Side-chain changes in a minibinder against XkdR

The target was the bacterial phage-like element PBSX protein XkdR.

Target sequence: MRLSEAIKHLAVGAVDAESPVELLPAEVVSVSPVEIKLKENSKLIIPEDAIIIPKRMQSGGDDALEPGDRLMTAALTGGQSFFILDKV

Starting minibinder sequence: QTVKEQFILLNAKIIKYIVDGNVEKAVEVIKEFVKKLKQVPDEKERDRYLRTLESIIEGAAPNKKETEFYLNLVKELLNQ

Folding the sequences together gives this model.
């Protein structure tokens, strides 16, 4: 079982019903600027201004993103932002 | 569940509760996060998870006062 599939099965059921969180696997498309694509909808490219990138993964960080990196992201209902949670 | 998966899930819950304005539940999950963080033996891995949480708080909290509240909470819990 892929890590991303296991996380989907675990996370959604544990979260309060008030505002569901979606755990969405993604892949880094580019890094200058940062763009990601969702694995479930690879036609949708998420631009940098919609991404919250932890400082350690930003340019110059000790875990800076590279094209092809696989990610887990979080999106909230009604939000326009995708949080990068970790590489997977 | 791996350790990384556990921190991914905790961060997702923290984002949700901070964005929802549910301070009580956000504090509860942050306490759980720090408790698990202290159980991670590798210092580099602990730093990675901690820095991610700090960035999550900075991105999710609606204003500077709430950001400072959550970051100070994390600092206090680390020093317990």
């Amino acid at each position: 079982m892929r890590l991303s599939e296991a996380i989907k099965h675990l996370a959604v059921g544990a979260v309060d019903a008030e505002s569901p969180v979606e755990l969405l696997p993604a892949e880094v498309v580019s890094v200058s600027p940062v763009e990601i694509k969702l694995k479930e909808n690879s036609k949708l490219i998420i631009p940098e201004d919609a991404i919250i990138i932890p400082k350690r993964m930003q340019s110059g960080g000790d875990d800076a993103l590279e094209p092809g990196d696989r990610l887990m992201t979080a999106a909230l209902t009604g939000g326009q932002s995708f949080f990068i949670l970790d590489k997977v | 569940q791996t350790v990384k998966e556990q921190f991914i899930l905790l961060n997702a819950k923290i984002i949700k509760y901070i964005v929802d304005g549910n301070v009580e539940k956000a504090v509860e999950v942050i306490k759980e996060f720090v408790k698990k963080l202290k159980q991670v033996p590798d210092e580099k891995e602990r730093d990675r998870y901690l820095r991610t949480l700090e960035s999550i708080i900075e991105g999710a909290a609606p204003n500077k006062k709430e950001t400072e509240f959550y970051l100070n909470l994390v600092k206090e819990l680390l020093n317990q």

All structures and binding outcomes described here were predicted by a computer model, and none was measured.

1. K13T, in the binder's first helix, left computed binding about level with that of the parent, the best design so far. Neither Lys13 nor Thr13 kept a steady contact with the target, which probably explains the indifference. Nearby, binder Lys16 settled against target Val21 and binder Asp20 was no longer close to target Glu18, with no net benefit. The starting design remained the parent.

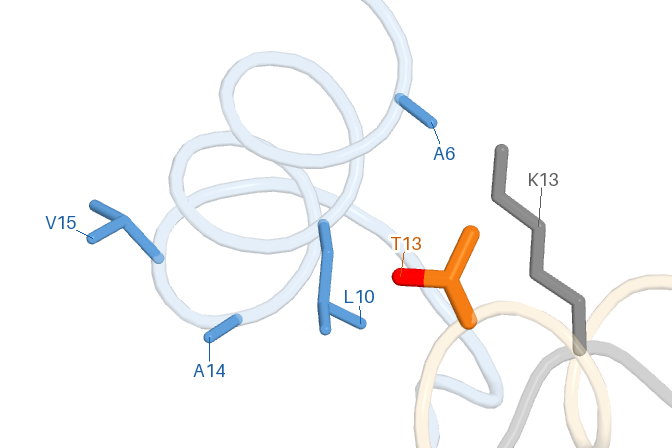
K13T near target Ala6, Leu10, Ala14 and Val15, with the old side chain in gray, the new one in orange and target residues in blue. Only one of the repeated predictions is pictured each time, with dashes for its possible hydrogen bonds; the description keeps to bonds found in a majority of the models.

2. D20M, further along the first helix, was predicted to strengthen binding. Binder Asp20 had formed a hydrogen bond with target Ser19, but it also held its negative charge close to that of target Glu18. Met20 gave up both interactions and rested against target Pro20. Contact with the nonpolar proline ring seems to have been worth more than a hydrogen bond from a short, awkwardly placed carboxylate. This mutant became the parent.

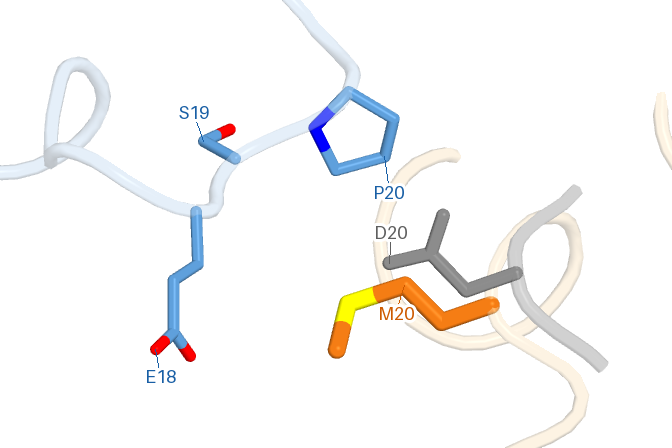
D20M with target Glu18, Ser19 and Pro20.

3. K16I, also in the first helix, sent computed binding sharply down. In the parent, binder Lys16 only brushed target Ser19, Pro20 and Val21, yet the mutant could not be placed on the target with confidence. Such light contacts do not explain so large a loss, though a stiff, branched isoleucine may fit beside this target loop less easily than a flexible lysine. Lys16 was kept.

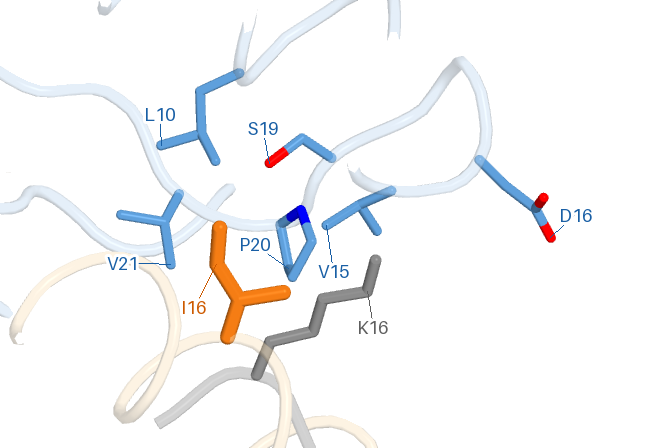
K16I shown with target residues including Asp16, Ser19, Pro20 and Val21.

4. R51W, in the binder's third helix, was predicted to destabilize the complex severely. Arg51 had made only glancing contact with target Arg56. Trp51 lay against target Lys55 instead, and the binder shifted on the target. The large, rigid indole may have found room only by disturbing the rest of the interface, so that the new contact came at a high price. The change was dropped.

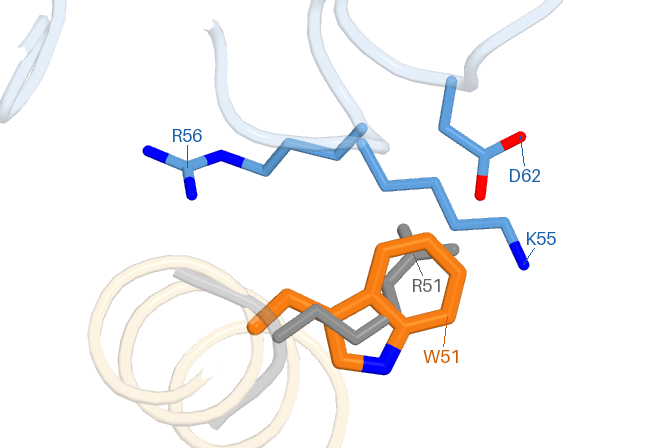
R51W beside target Lys55, Arg56 and Asp62.

5. T52Y, at the next binder position, greatly weakened predicted binding. The hydroxyl-bearing Thr52 had made a hydrogen bond to target Arg56, and with tyrosine there no reliable bound arrangement emerged. Tyrosine also has a hydroxyl, but carries it at the far end of an aromatic ring, probably too far out and with too much bulk for this site. The parent retained Thr52.

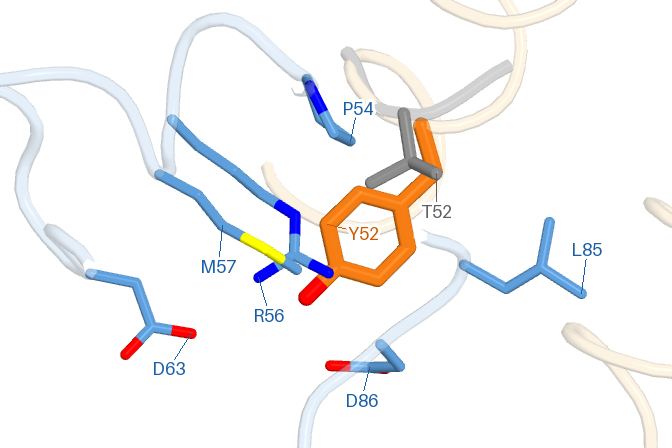
The T52Y mutant laid onto the parent's pose, near target Pro54, Arg56, Leu85 and Asp86.

6. With A12V, in the middle of the first helix, computed binding went down. Binder Ala12 had fitted against target Leu23, whereas Val12 merely grazed target Val15, Val21, Leu23 and Leu85. Binder Thr52 gained contact with target Leu85, but binder Ser55 lost its hydrogen bond to the backbone of target Lys55. The larger side chain apparently spoiled a close fit, so Ala12 stayed.

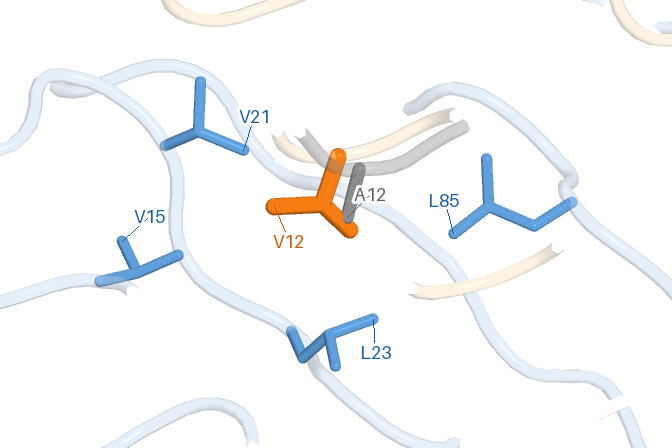
A12V among target Val15, Val21, Leu23 and Leu85.

7. K4H, near the start of the first helix, was predicted to weaken binding substantially. Binder Lys4 had lain along target Asp86 and donated a hydrogen bond to the backbone of target Lys87. His4 still touched Asp86 and now hydrogen-bonded to it, and binder Arg48 gained a salt bridge to the same residue. The bond to Lys87 was gone, however, suggesting that lysine's reach or charge mattered more than these additions. The parent was unchanged.

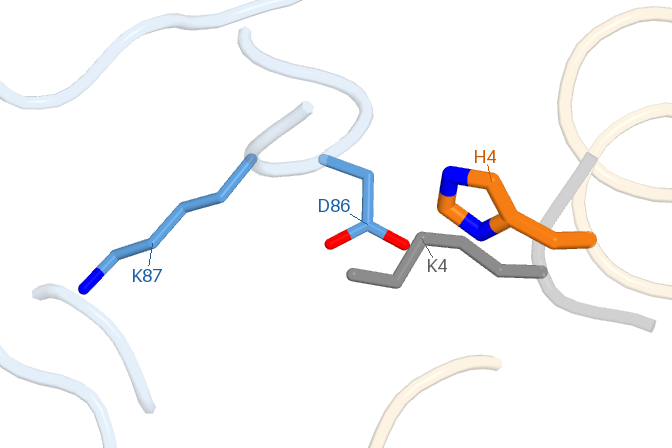
K4H with target Asp86 and Lys87.

8. I56V, in the third helix, was predicted to stabilize the complex. Binder Ile56 had pressed on target Phe83, while Val56, one carbon smaller, only skimmed target Phe83 and Leu85. The gains appeared elsewhere: binder Ile8 reached target Leu23, and binder Asn11 and Thr52 both met target Leu85. Binder Ser55 lost its hydrogen bond to the target's Lys55 backbone. Trimming one side chain may have let both helices sit closer to the hydrophobic surface. This mutant, carrying D20M and I56V, became the parent.

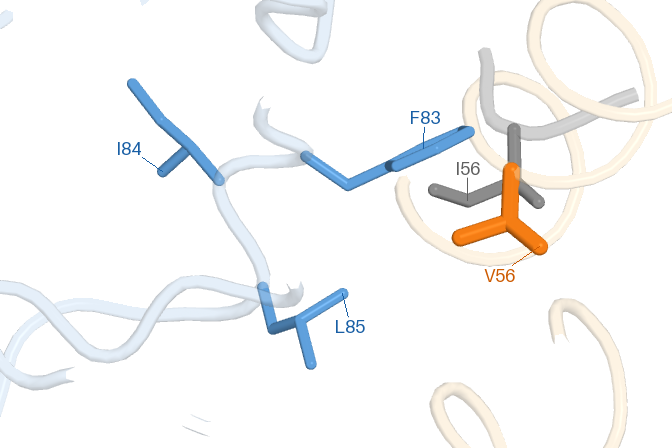
I56V next to target Phe83, Ile84 and Leu85.

9. N11W, in the first helix, lowered computed binding. Binder Trp11 contacted target Leu85 just as Asn11 had, so the larger ring found no new partner. Meanwhile binder Ile8, a helical turn away, lost its contacts with target Leu85 and Asp86. The tryptophan probably propped its neighbor away from the target strand, and the change was not carried forward.

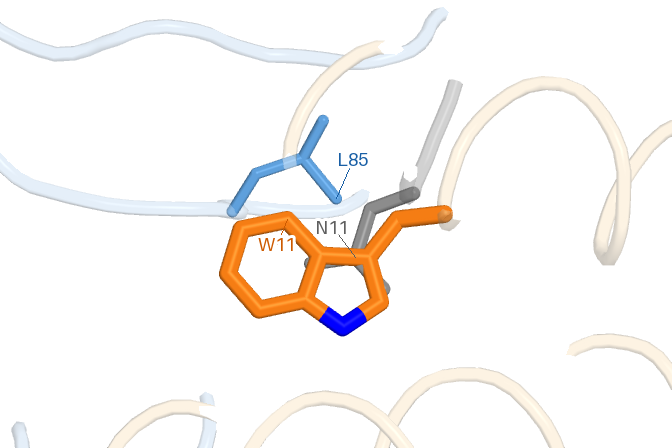
N11W with target Leu85.

10. R51D, in the third helix, raised computed binding. Binder Arg51 had scarcely reached target Arg56, a residue of the same charge. Asp51 formed a salt bridge with it, hydrogen-bonded to the backbone of target Lys55 and Arg56, and nestled against both residues and target Pro54. A short carboxylate is well suited to accepting hydrogen bonds from backbone amides at the start of a helix, which, with the complementary charge, plausibly explains the gain. R51D joined D20M and I56V in the parent.

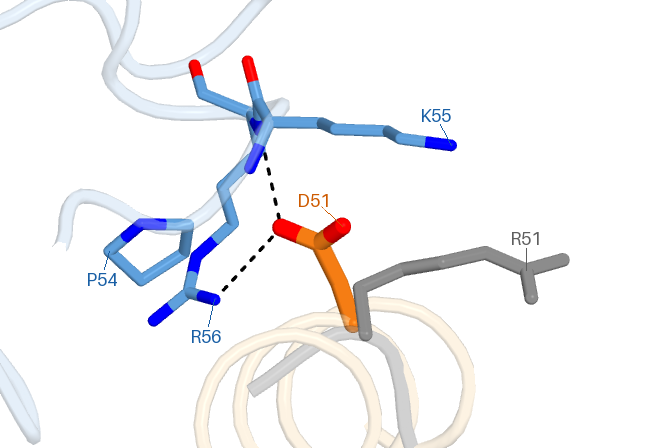
R51D beside target Pro54, Lys55 and Arg56.

11. V56N, also in the third helix, was predicted to destabilize the complex greatly. Binder Val56 had sat lightly against target Phe83 and Leu85, and the mutant had no dependable placement on the target. Asparagine is similar to valine in size, but its amide needs hydrogen-bond partners that those nonpolar side chains cannot offer. Even a loosely fitted position can apparently need to stay hydrophobic. Val56 was retained.

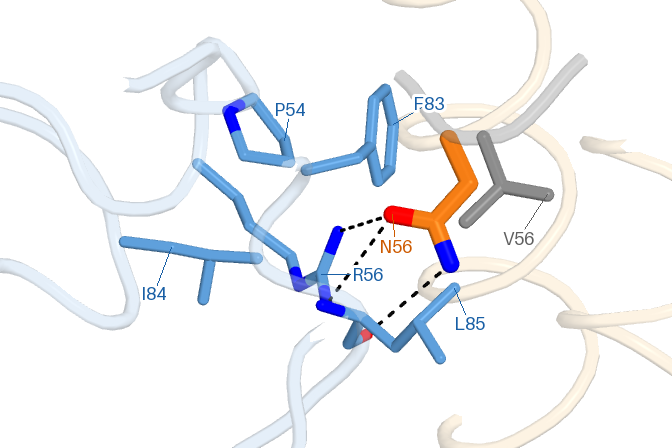
The V56N mutant laid onto the parent's pose, with target Pro54, Arg56, Phe83, Ile84 and Leu85.

12. L9K, in the first helix, made no appreciable difference to computed binding. In the parent, binder Leu9 had only a faint contact with target Leu23, and Lys9 had no lasting contact at all. The position seems to have been peripheral enough for a charge to replace a hydrophobic group at little cost. With nothing gained, the parent kept Leu9.

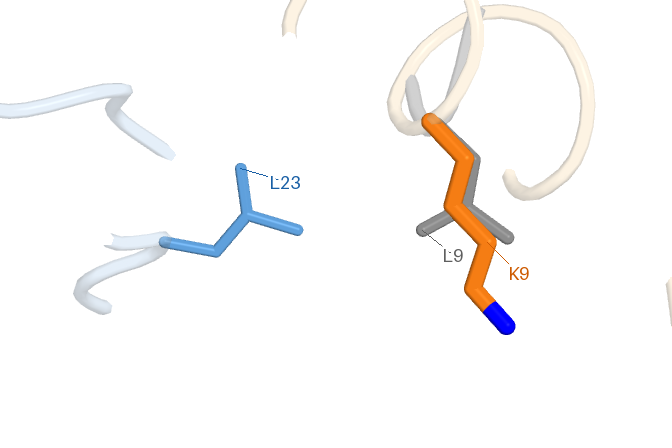
L9K near target Leu23.

13. After I15E, in the first helix, computed binding fell steeply. Binder Ile15 had been seated against target Val21 and Phe83, whereas the mutant's position on the target was uncertain. Glutamate in the same place would have to shed water and bury its charge against nonpolar side chains, a likely reason for the loss. The mutant was set aside.

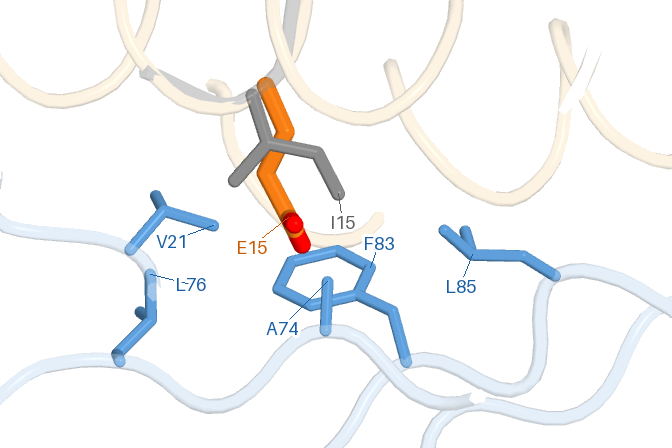
The I15E mutant laid onto the parent's pose, among target Val21, Ala74, Leu76, Phe83 and Leu85.

14. K44H, early in the third helix, was predicted neither to strengthen nor to weaken binding noticeably. Binder Lys44 had no steady partner on the target, and His44 found none either. Away from the interface, the difference in charge and shape presumably had little to act on. The parent stayed as it was.

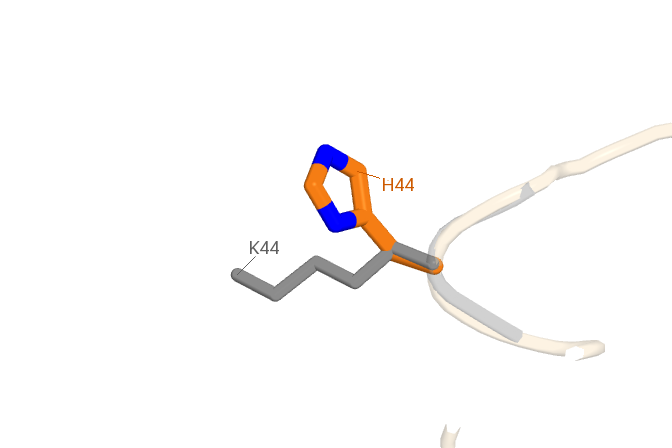
K44H with the parent laid onto the mutant's pose and no target residue close enough to draw.

15. I15F, in the first helix, was predicted to weaken binding markedly. Binder Phe15 kept isoleucine's contacts with target Val21 and Phe83 and added target Ala74, Ala75 and Leu76. Binder Lys16 also met target Val21, and binder Thr52 hydrogen-bonded to the backbone of target Leu85. Against this, binder Ile8 lost target Leu23 and binder Asn11 lost target Leu85. The ring may have levered the earlier part of the helix off its seat, giving more contacts but a poorer fit. Ile15 was kept.

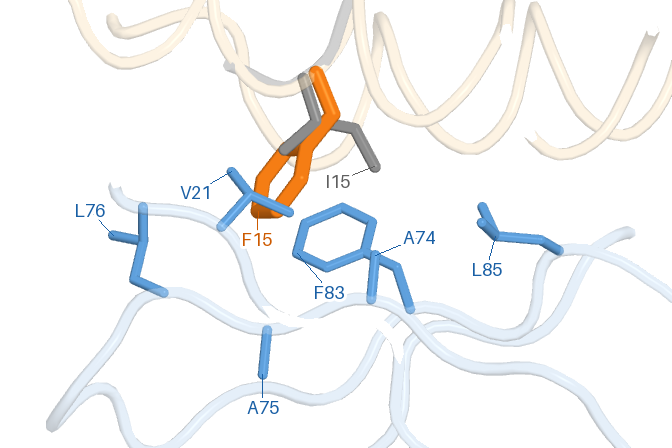
I15F with target Val21, Ala74, Ala75, Leu76, Phe83 and Leu85.

16. M20E, at the end of the first helix, left the predicted stability of the complex about the same. Binder Glu20 leaned on target Pro20 as Met20 had. A negative charge was therefore tolerated here, which suggests that the drawback of the original aspartate lay in its short reach or in exactly where it held its charge. Met20 remained in the parent.

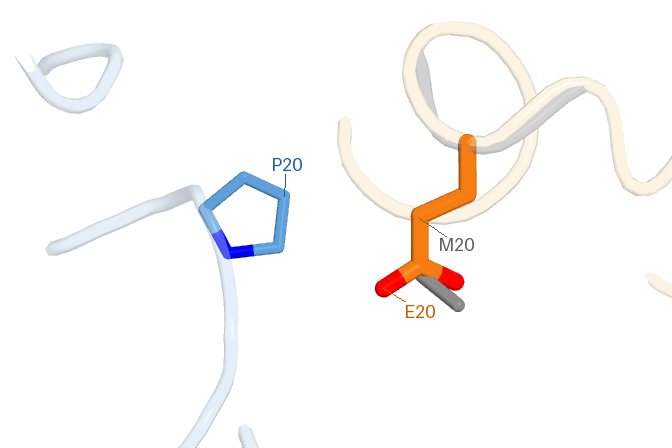
M20E beside target Pro20, with the parent laid onto the mutant's pose.

17. With M20I, at the same binder position, computed binding held roughly steady. The branched Ile20 preserved the contact that the unbranched Met20 had made with target Pro20. Since methionine, glutamate and isoleucine all touched the proline and fared alike, that contact appears to have mattered more than the exact side chain. The change was not adopted.

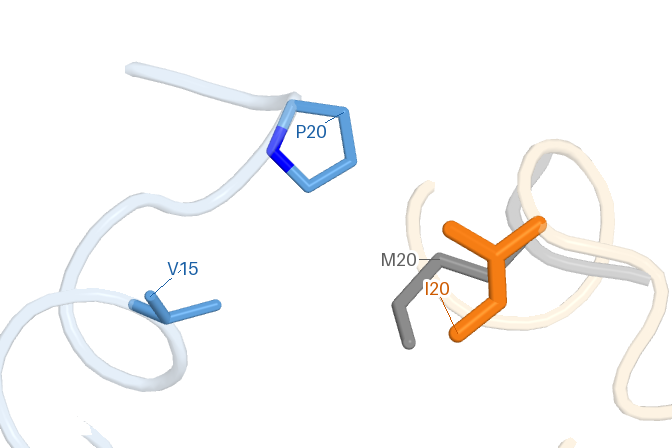
M20I with target Val15 and Pro20.

18. K13E, in the first helix, had little effect on predicted binding. Binder Lys13 had no persistent target contact, and Glu13 only just reached target Val15. As both threonine and a reversal of charge were tolerated, this position probably contributed little to the interface. The parent kept Lys13.

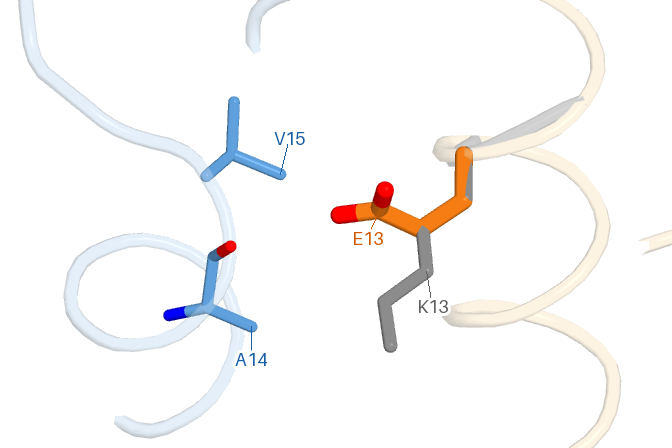
K13E near target Ala14 and Val15, with the parent laid onto the mutant's pose.

The best design overall combined D20M, R51D and I56V. Its computed binding was far better than that of the starting design, and its interface was predicted with confidence.

Final minibinder sequence: QTVKEQFILLNAKIIKYIVMGNVEKAVEVIKEFVKKLKQVPDEKERDRYLDTLESVIEGAAPNKKETEFYLNLVKELLNQ

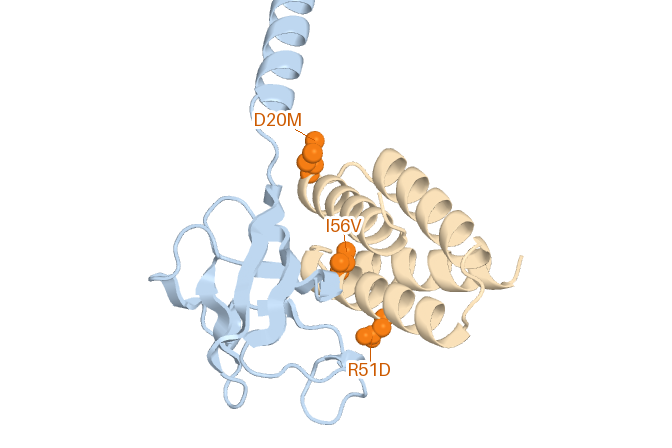
The whole final complex, with the target in pale blue, the binder in pale orange and the side chains changed by D20M, R51D and I56V as orange spheres.

The predictions favor a binder that covers XkdR's hydrophobic surface with small and medium-sized side chains. In the first helix, binder Ile8 contacted target Leu23, Met72, Leu85 and Asp86, binder Asn11 met target Leu85, and binder Ala12 fitted against target Leu23. Binder Ile15 covered target Val21 and Phe83, and binder Val19 touched target Leu76. From the third helix, binder Ala60 also met target Phe83, while position 56 did best with the small, nonpolar valine. At target Pro20, the favored arrangement is a lysine at binder position 16 and a side chain at position 20 that can rest on the ring.

Around this core, the predictions favor closely matched polar groups. These are a long lysine at binder position 4 for target Asp86 and the Lys87 backbone, an aspartate at 51 for target Pro54, Lys55 and Arg56, and a compact threonine at 52 for target Arg56 and Leu85. Binder Arg48 and Ser55 added contacts with target Arg56 and Pro54, respectively.

The changes to avoid, by these predictions, are added bulk at binder positions 11, 12, 15 and 52, tryptophan at 51, charged or polar groups at 15 and 56, and swaps of Lys4 or Lys16 for shorter, stiffer residues. Binder positions 9, 13 and 44 accepted the changes tried but offered no gain in computed binding.